Side-chain replacements in a nanobody against a Streptomyces YbjN domain-containing protein

A protein surface that mixes charged and nonpolar groups poses two problems at once: a binder must cover the nonpolar side chains while compensating the charges that it strips of water. The site examined here, on a YbjN domain-containing protein from an unclassified Streptomyces, was of this kind, with acidic, basic and hydrophobic residues spread over helices, strands and loops.

Target sequence: MATFSDTWRQLLHDYAREKDYRYQVSGDTRLLQFSVDNPGRDSVTLLVADIGEMVHFSMTDSGFIPKDKVPLAVAAVNQYNQEHLLPKAYVYENDSGQSDLHGGWTLPGVLEVTPAQFSEIMDWALSVCLELFDWLHEHYGL

Starting sequence of the 113-residue nanobody: DVQLQASGGGSVQAGGSLRLSCVASQNIDKFIAMGWYRQVPGSQRERVALIMPVSTLYAGSVEGRFTISRDNAKNSIYLQMNNLKPEDSAVYYCRAKGSDAYWGQGTQVTVSS

Residues were numbered sequentially along each chain rather than by an antibody scheme, and CDR1 to CDR3 denote the nanobody's binding loops. All structures and binding changes were computed, and none was measured. A script chose the replacements, and each mutant was made from and compared with the baseline, the best design up to that point.

1. The mutant combining Pro53→Gly in CDR2 with Gly98→Val in CDR3 looked like a worse binder than the baseline in the prediction. Neither it nor the starting design could be placed reliably on the target, so no contacts explained the difference.

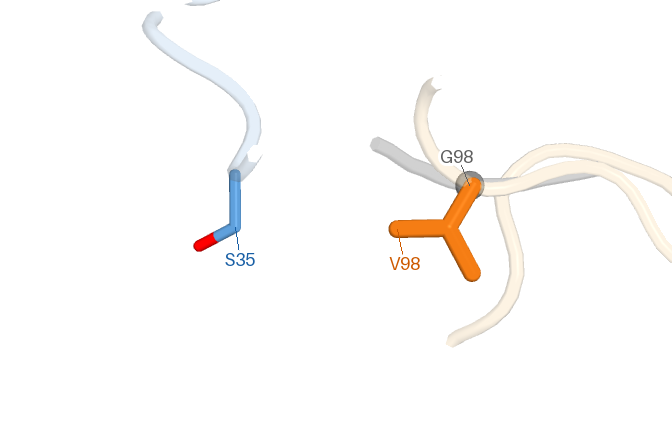
Gly98→Val near target Ser35, with the old binder laid onto the new pose, the old side chain in gray, the new in orange and the target in blue. Only one of the repeated predictions is pictured each time, with dashes for its possible hydrogen bonds; the text goes by what most predictions agree on, which may be fewer bonds.

2. Ser99→Glu in CDR3 was predicted to impair binding. The replacement added a negative charge, but the binding geometry remained uncertain and the cause could not be traced.

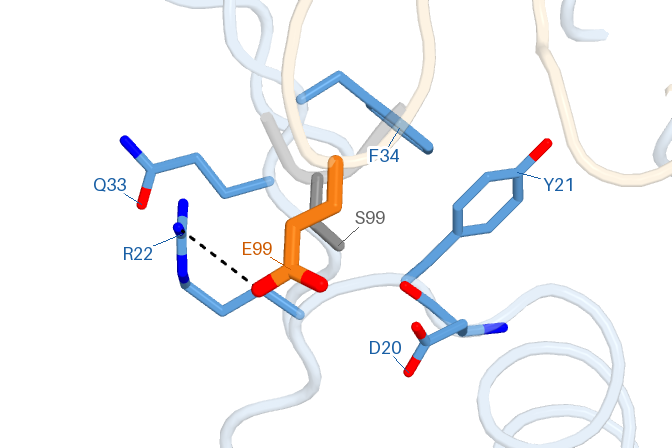
Ser99→Glu with target Asp20, Tyr21, Arg22, Gln33 and Phe34.

3. With Lys30→Asp in CDR1, the computed interface was worse than that of the baseline. This charge reversal also yielded no dependable structure to interpret, and the starting design was retained.

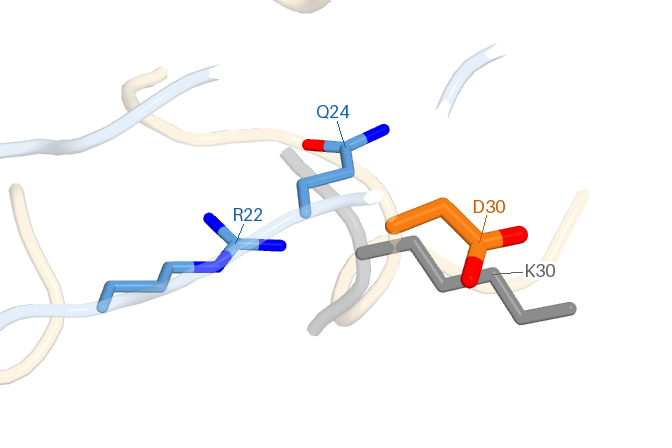
Lys30→Asp near target Arg22 and Gln24, with the old binder laid onto the new pose.

4. The Lys97→Met mutant in CDR3 was modelled as a far better binder and became the baseline. The nanobody now took a well-defined position, with Met97 lying against target Val36 and Asp37. Methionine is long and flexible like lysine but uncharged, so it probably covered the valine without the cost of burying a charge.

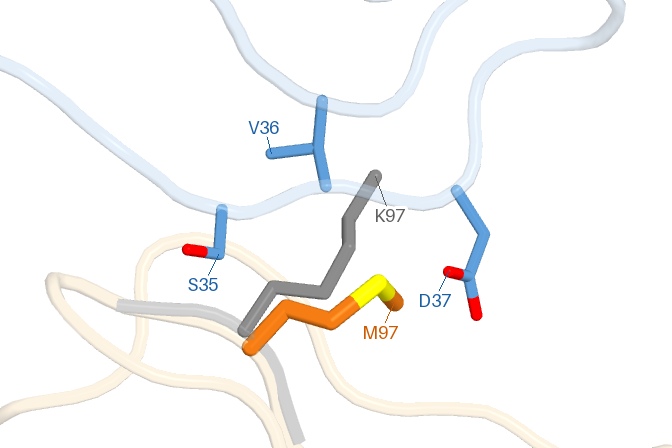
Lys97→Met with target Ser35, Val36 and Asp37.

5. Val54→Pro and Ser55→Arg, made together in CDR2, were predicted to impair binding severely. In the baseline, Val54 rested on target Trp124 and its backbone hydrogen-bonded to target Ser127, while Ser55 hydrogen-bonded to target Glu131. The mutant could no longer be placed with confidence. Proline restricts the backbone and lacks an amide hydrogen, which may have disturbed the loop, but neither replacement was tested alone.

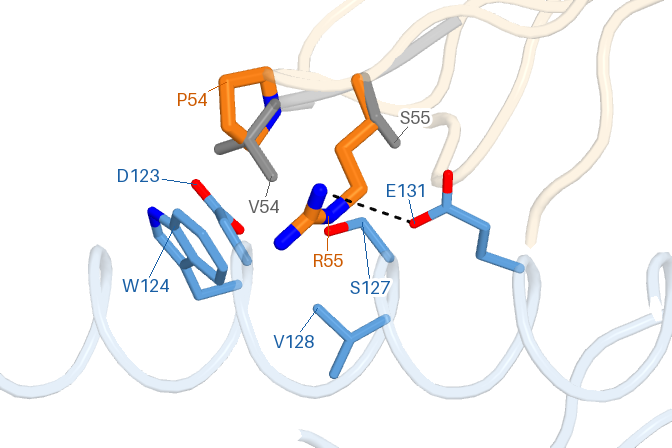
Val54→Pro and Ser55→Arg with target Asp123, Trp124, Ser127, Val128 and Glu131.

6. For Ser99→Asn, the predicted interface was better than that of the baseline, and the replacement was carried forward. Both residues hydrogen-bonded to the backbone of target Asp20 and Arg22, made backbone hydrogen bonds to Arg22 and Ser35, and lay against Arg22. Asparagine also reached target Tyr21, suggesting that its larger amide added packing while preserving the polar network.

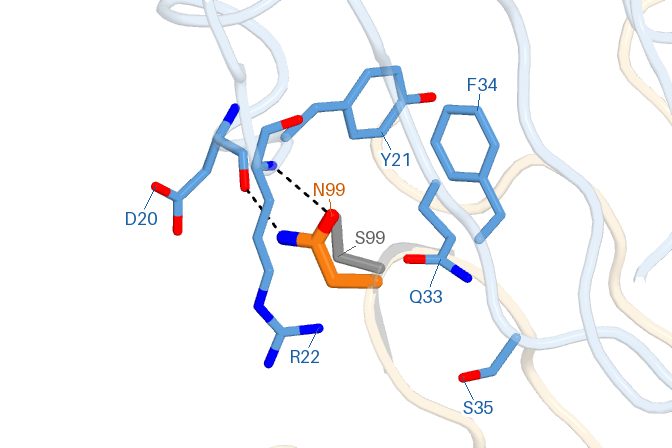
Ser99→Asn with target Asp20, Tyr21, Arg22 and Ser35.

7. The mutant carrying Pro53→Val and Gly98→Glu looked like a far worse binder in the model. Pro53 had contacted target Asp123, and Gly98 had shared a backbone-to-backbone hydrogen bond with target Ser35. No reliable arrangement was found for the mutant, and the loss could not be assigned to either replacement.

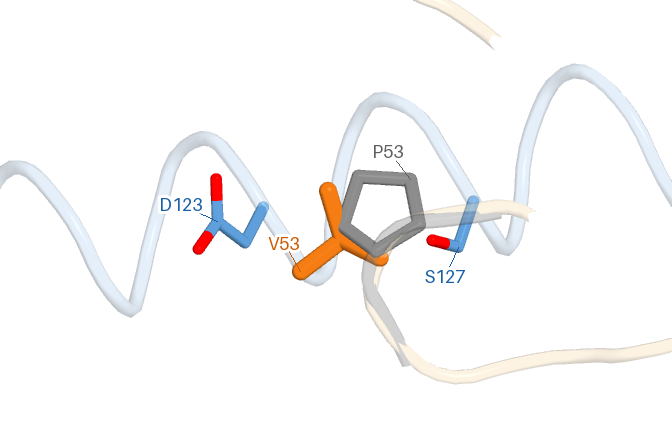
Pro53→Val near target Asp123 and Ser127, with the mutant laid onto the earlier design's pose.

8. Leu57→His in CDR2 was computed to weaken binding. Leucine had leaned against target Asp134, whereas histidine hydrogen-bonded to it. The new bond may not have repaid the lost packing and the cost of removing water from two polar groups.

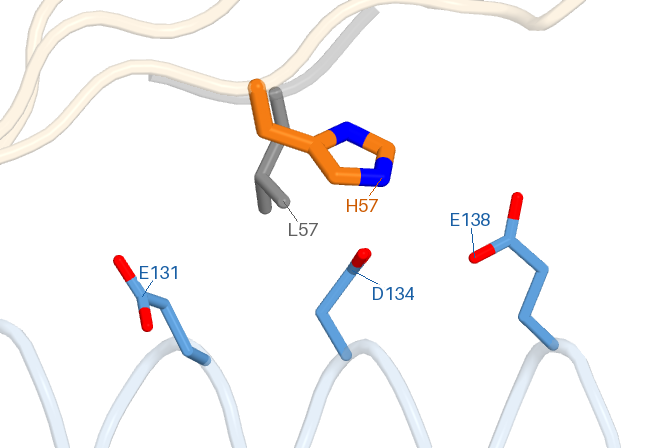
Leu57→His with target Glu131, Asp134 and Glu138.

9. With Asp100→Arg in CDR3, the modelled interface was far worse than that of the baseline. Aspartate had formed a salt bridge with target Arg22, while arginine only grazed target Ser35. Binder Asn99 also lost its packing against Arg22. Repulsion between the two arginines plausibly unsettled this part of the loop.

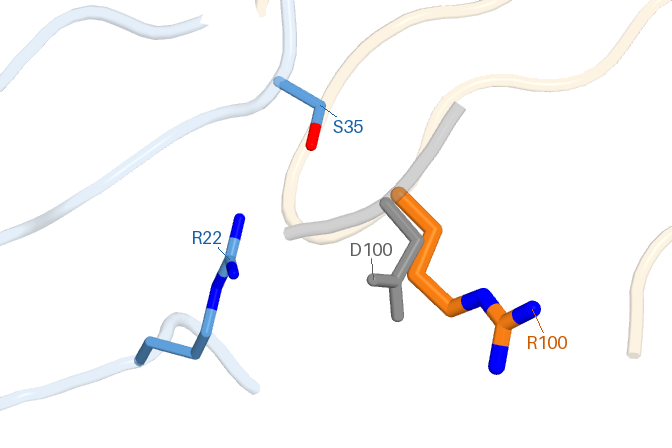
Asp100→Arg with target Arg22 and Ser35.

10. The Gly98→Tyr mutant was predicted to be a worse binder than the baseline. It kept the backbone hydrogen bond with target Ser35 and added contact with target Tyr21, and binder Arg95 now met target Asp37. These gains did not explain the decline. The loop may have depended on glycine's small size or backbone freedom, consistent with both earlier double mutants that replaced it.

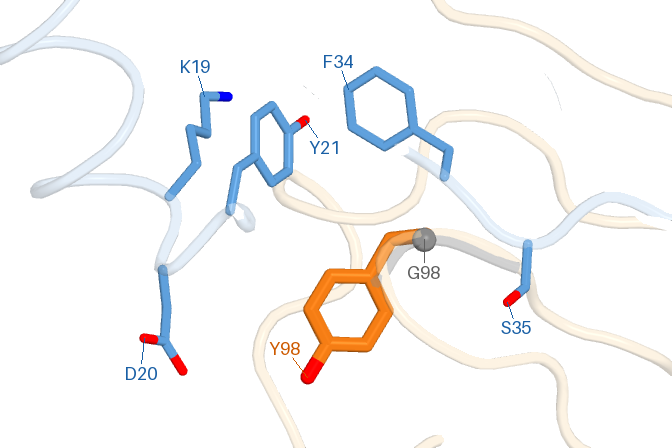
Gly98→Tyr with target Lys19, Asp20, Tyr21, Phe34 and Ser35.

11. Ser55→Lys together with Leu57→Val appeared to improve predicted binding, and both entered the baseline. Where serine had hydrogen-bonded to target Glu131, lysine formed a salt bridge and lay along both Glu131 and Ser127. Valine gave up leucine's packing against target Asp134 and only brushed the surface. Elsewhere, binder Arg47 and Ala101 gained contacts with target Glu138 and Ser35, respectively, while binder Tyr37 and Met97 lost theirs with target Asp37. A positive charge facing the acidic helix offered a reasonable explanation, although the two replacements were not separated.

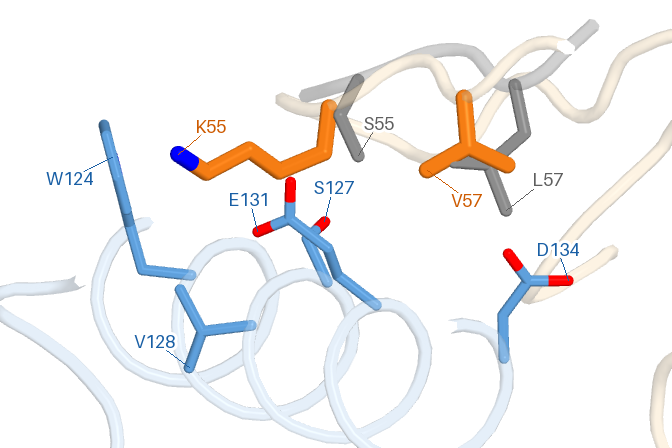
Ser55→Lys and Leu57→Val with target Ser127, Glu131 and Asp134.

12. For Ile32→Val in CDR1, the computed interface was about equal to that of the baseline, and isoleucine stayed. Both side chains touched target Phe34 and Leu130, but valine exchanged target Leu126 for Tyr21. This hydrophobic patch seemed to accept either branched residue.

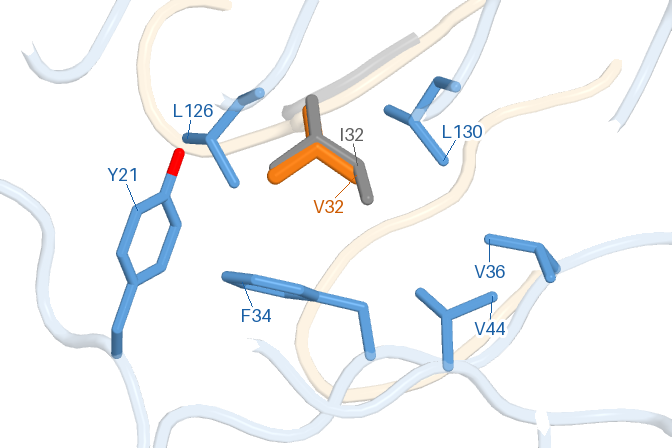
Ile32→Val with target Tyr21, Phe34, Leu126 and Leu130.

13. The Pro53→Ala mutant looked like neither a better nor a worse binder in the prediction and was not kept. Alanine preserved the contact with target Asp123 and added a backbone hydrogen bond to target Ser127, while binder Ile32 lost touch with target Leu126. The proline ring itself therefore appeared dispensable.

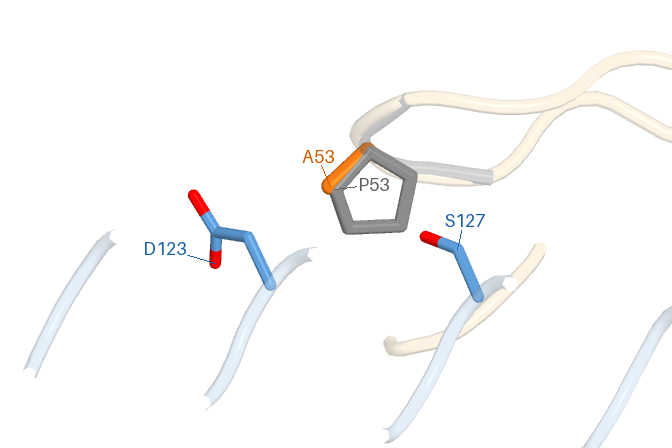
Pro53→Ala with target Asp123 and Ser127.

14. Asn99→Ser, a return to the starting residue, was predicted to impair binding. The hydrogen bonds persisted, but the packing against target Tyr21 disappeared, as did that of binder Ile32 against target Leu126. The latter contact had been lost without penalty in mutants 12 and 13, which pointed to Tyr21 as the likelier source of asparagine's advantage.

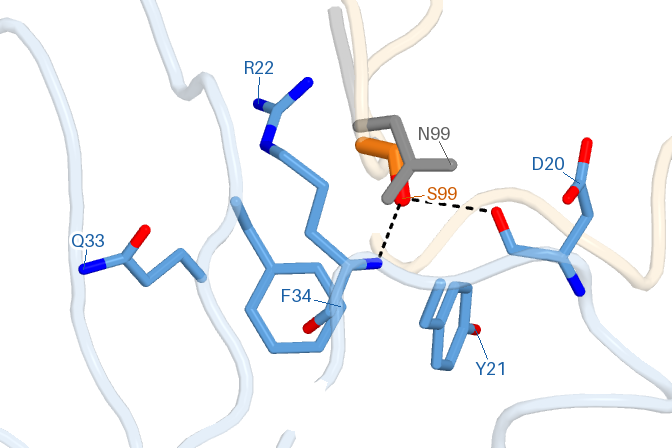
Asn99→Ser with target Asp20, Tyr21, Arg22, Gln33 and Phe34.

15. With Asp100→Ser, the modelled interface roughly matched that of the baseline, which was retained. The salt bridge to target Arg22 gave way to a marginal contact with target Ser35, while binder Leu50 and Arg95 gained contacts with target Asp134 and Asp37, respectively. Unless those gains concealed a large loss, the damage in mutant 9 probably came more from introducing arginine than from removing the salt bridge.

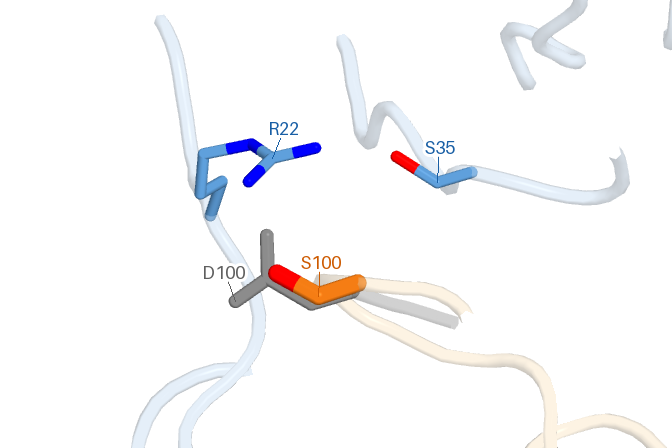
Asp100→Ser with target Arg22 and Ser35.

16. The Ala101→Pro mutant in CDR3 was predicted to bind about as well as the baseline and was not adopted. Proline extended alanine's contact with target Ser35 to Val36 and Asp37, and binder Asn99 gained a backbone-to-backbone hydrogen bond with Ser35. The added contacts brought no evident benefit.

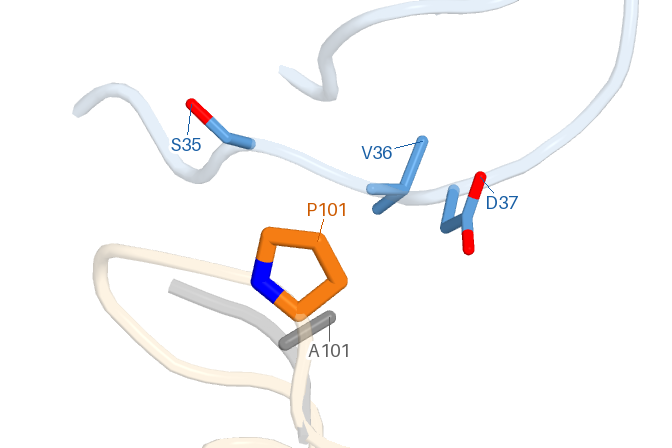
Ala101→Pro with target Ser35, Val36 and Asp37.

The best design overall carried Ser55→Lys, Leu57→Val, Lys97→Met and Ser99→Asn. Its interface was modelled with confidence, and its predicted binding was far better than that of the starting nanobody.

Final sequence: DVQLQASGGGSVQAGGSLRLSCVASQNIDKFIAMGWYRQVPGSQRERVALIMPVKTVYAGSVEGRFTISRDNAKNSIYLQMNNLKPEDSAVYYCRAMGNDAYWGQGTQVTVSS

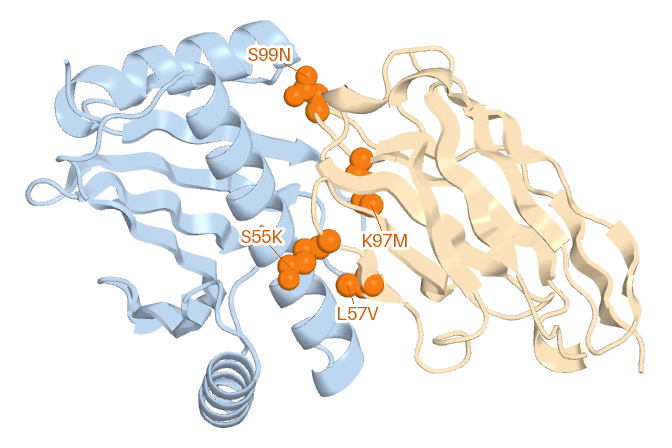
The whole final complex, with the target in pale blue, the binder in pale orange and the side chains that differ from the start as orange spheres.

Taken together, the predictions favored a CDR3 fitted closely to the target segments around Arg22 and Ser35. On the binder, they preferred uncharged methionine at 97 against target Val36, glycine at 98 pairing with the backbone of target Ser35, and asparagine at 99 combining hydrogen bonds with packing against target Tyr21. Position 100 accepted aspartate or serine, and 101 accepted alanine or proline.

Along the target's acidic helix, the favored design had a branched hydrophobic residue at binder position 32 against target Leu130 and nearby Phe34, a compact residue at 53, and valine at 54 against target Trp124. Lysine at 55, opposite target Glu131, was favored in combination with valine at 57. Binder Asp29, Tyr37, Arg47 and Met52 also contacted the target but were never varied.

The predictions disfavored lysine at 97, tyrosine at 98, glutamate or serine at 99, arginine at 100, aspartate at 30 and histidine at 57, as well as proline at 54 paired with arginine at 55 and both double replacements at 53 and 98. In general, they favored suitable charge and side-chain size more consistently than additional contacts.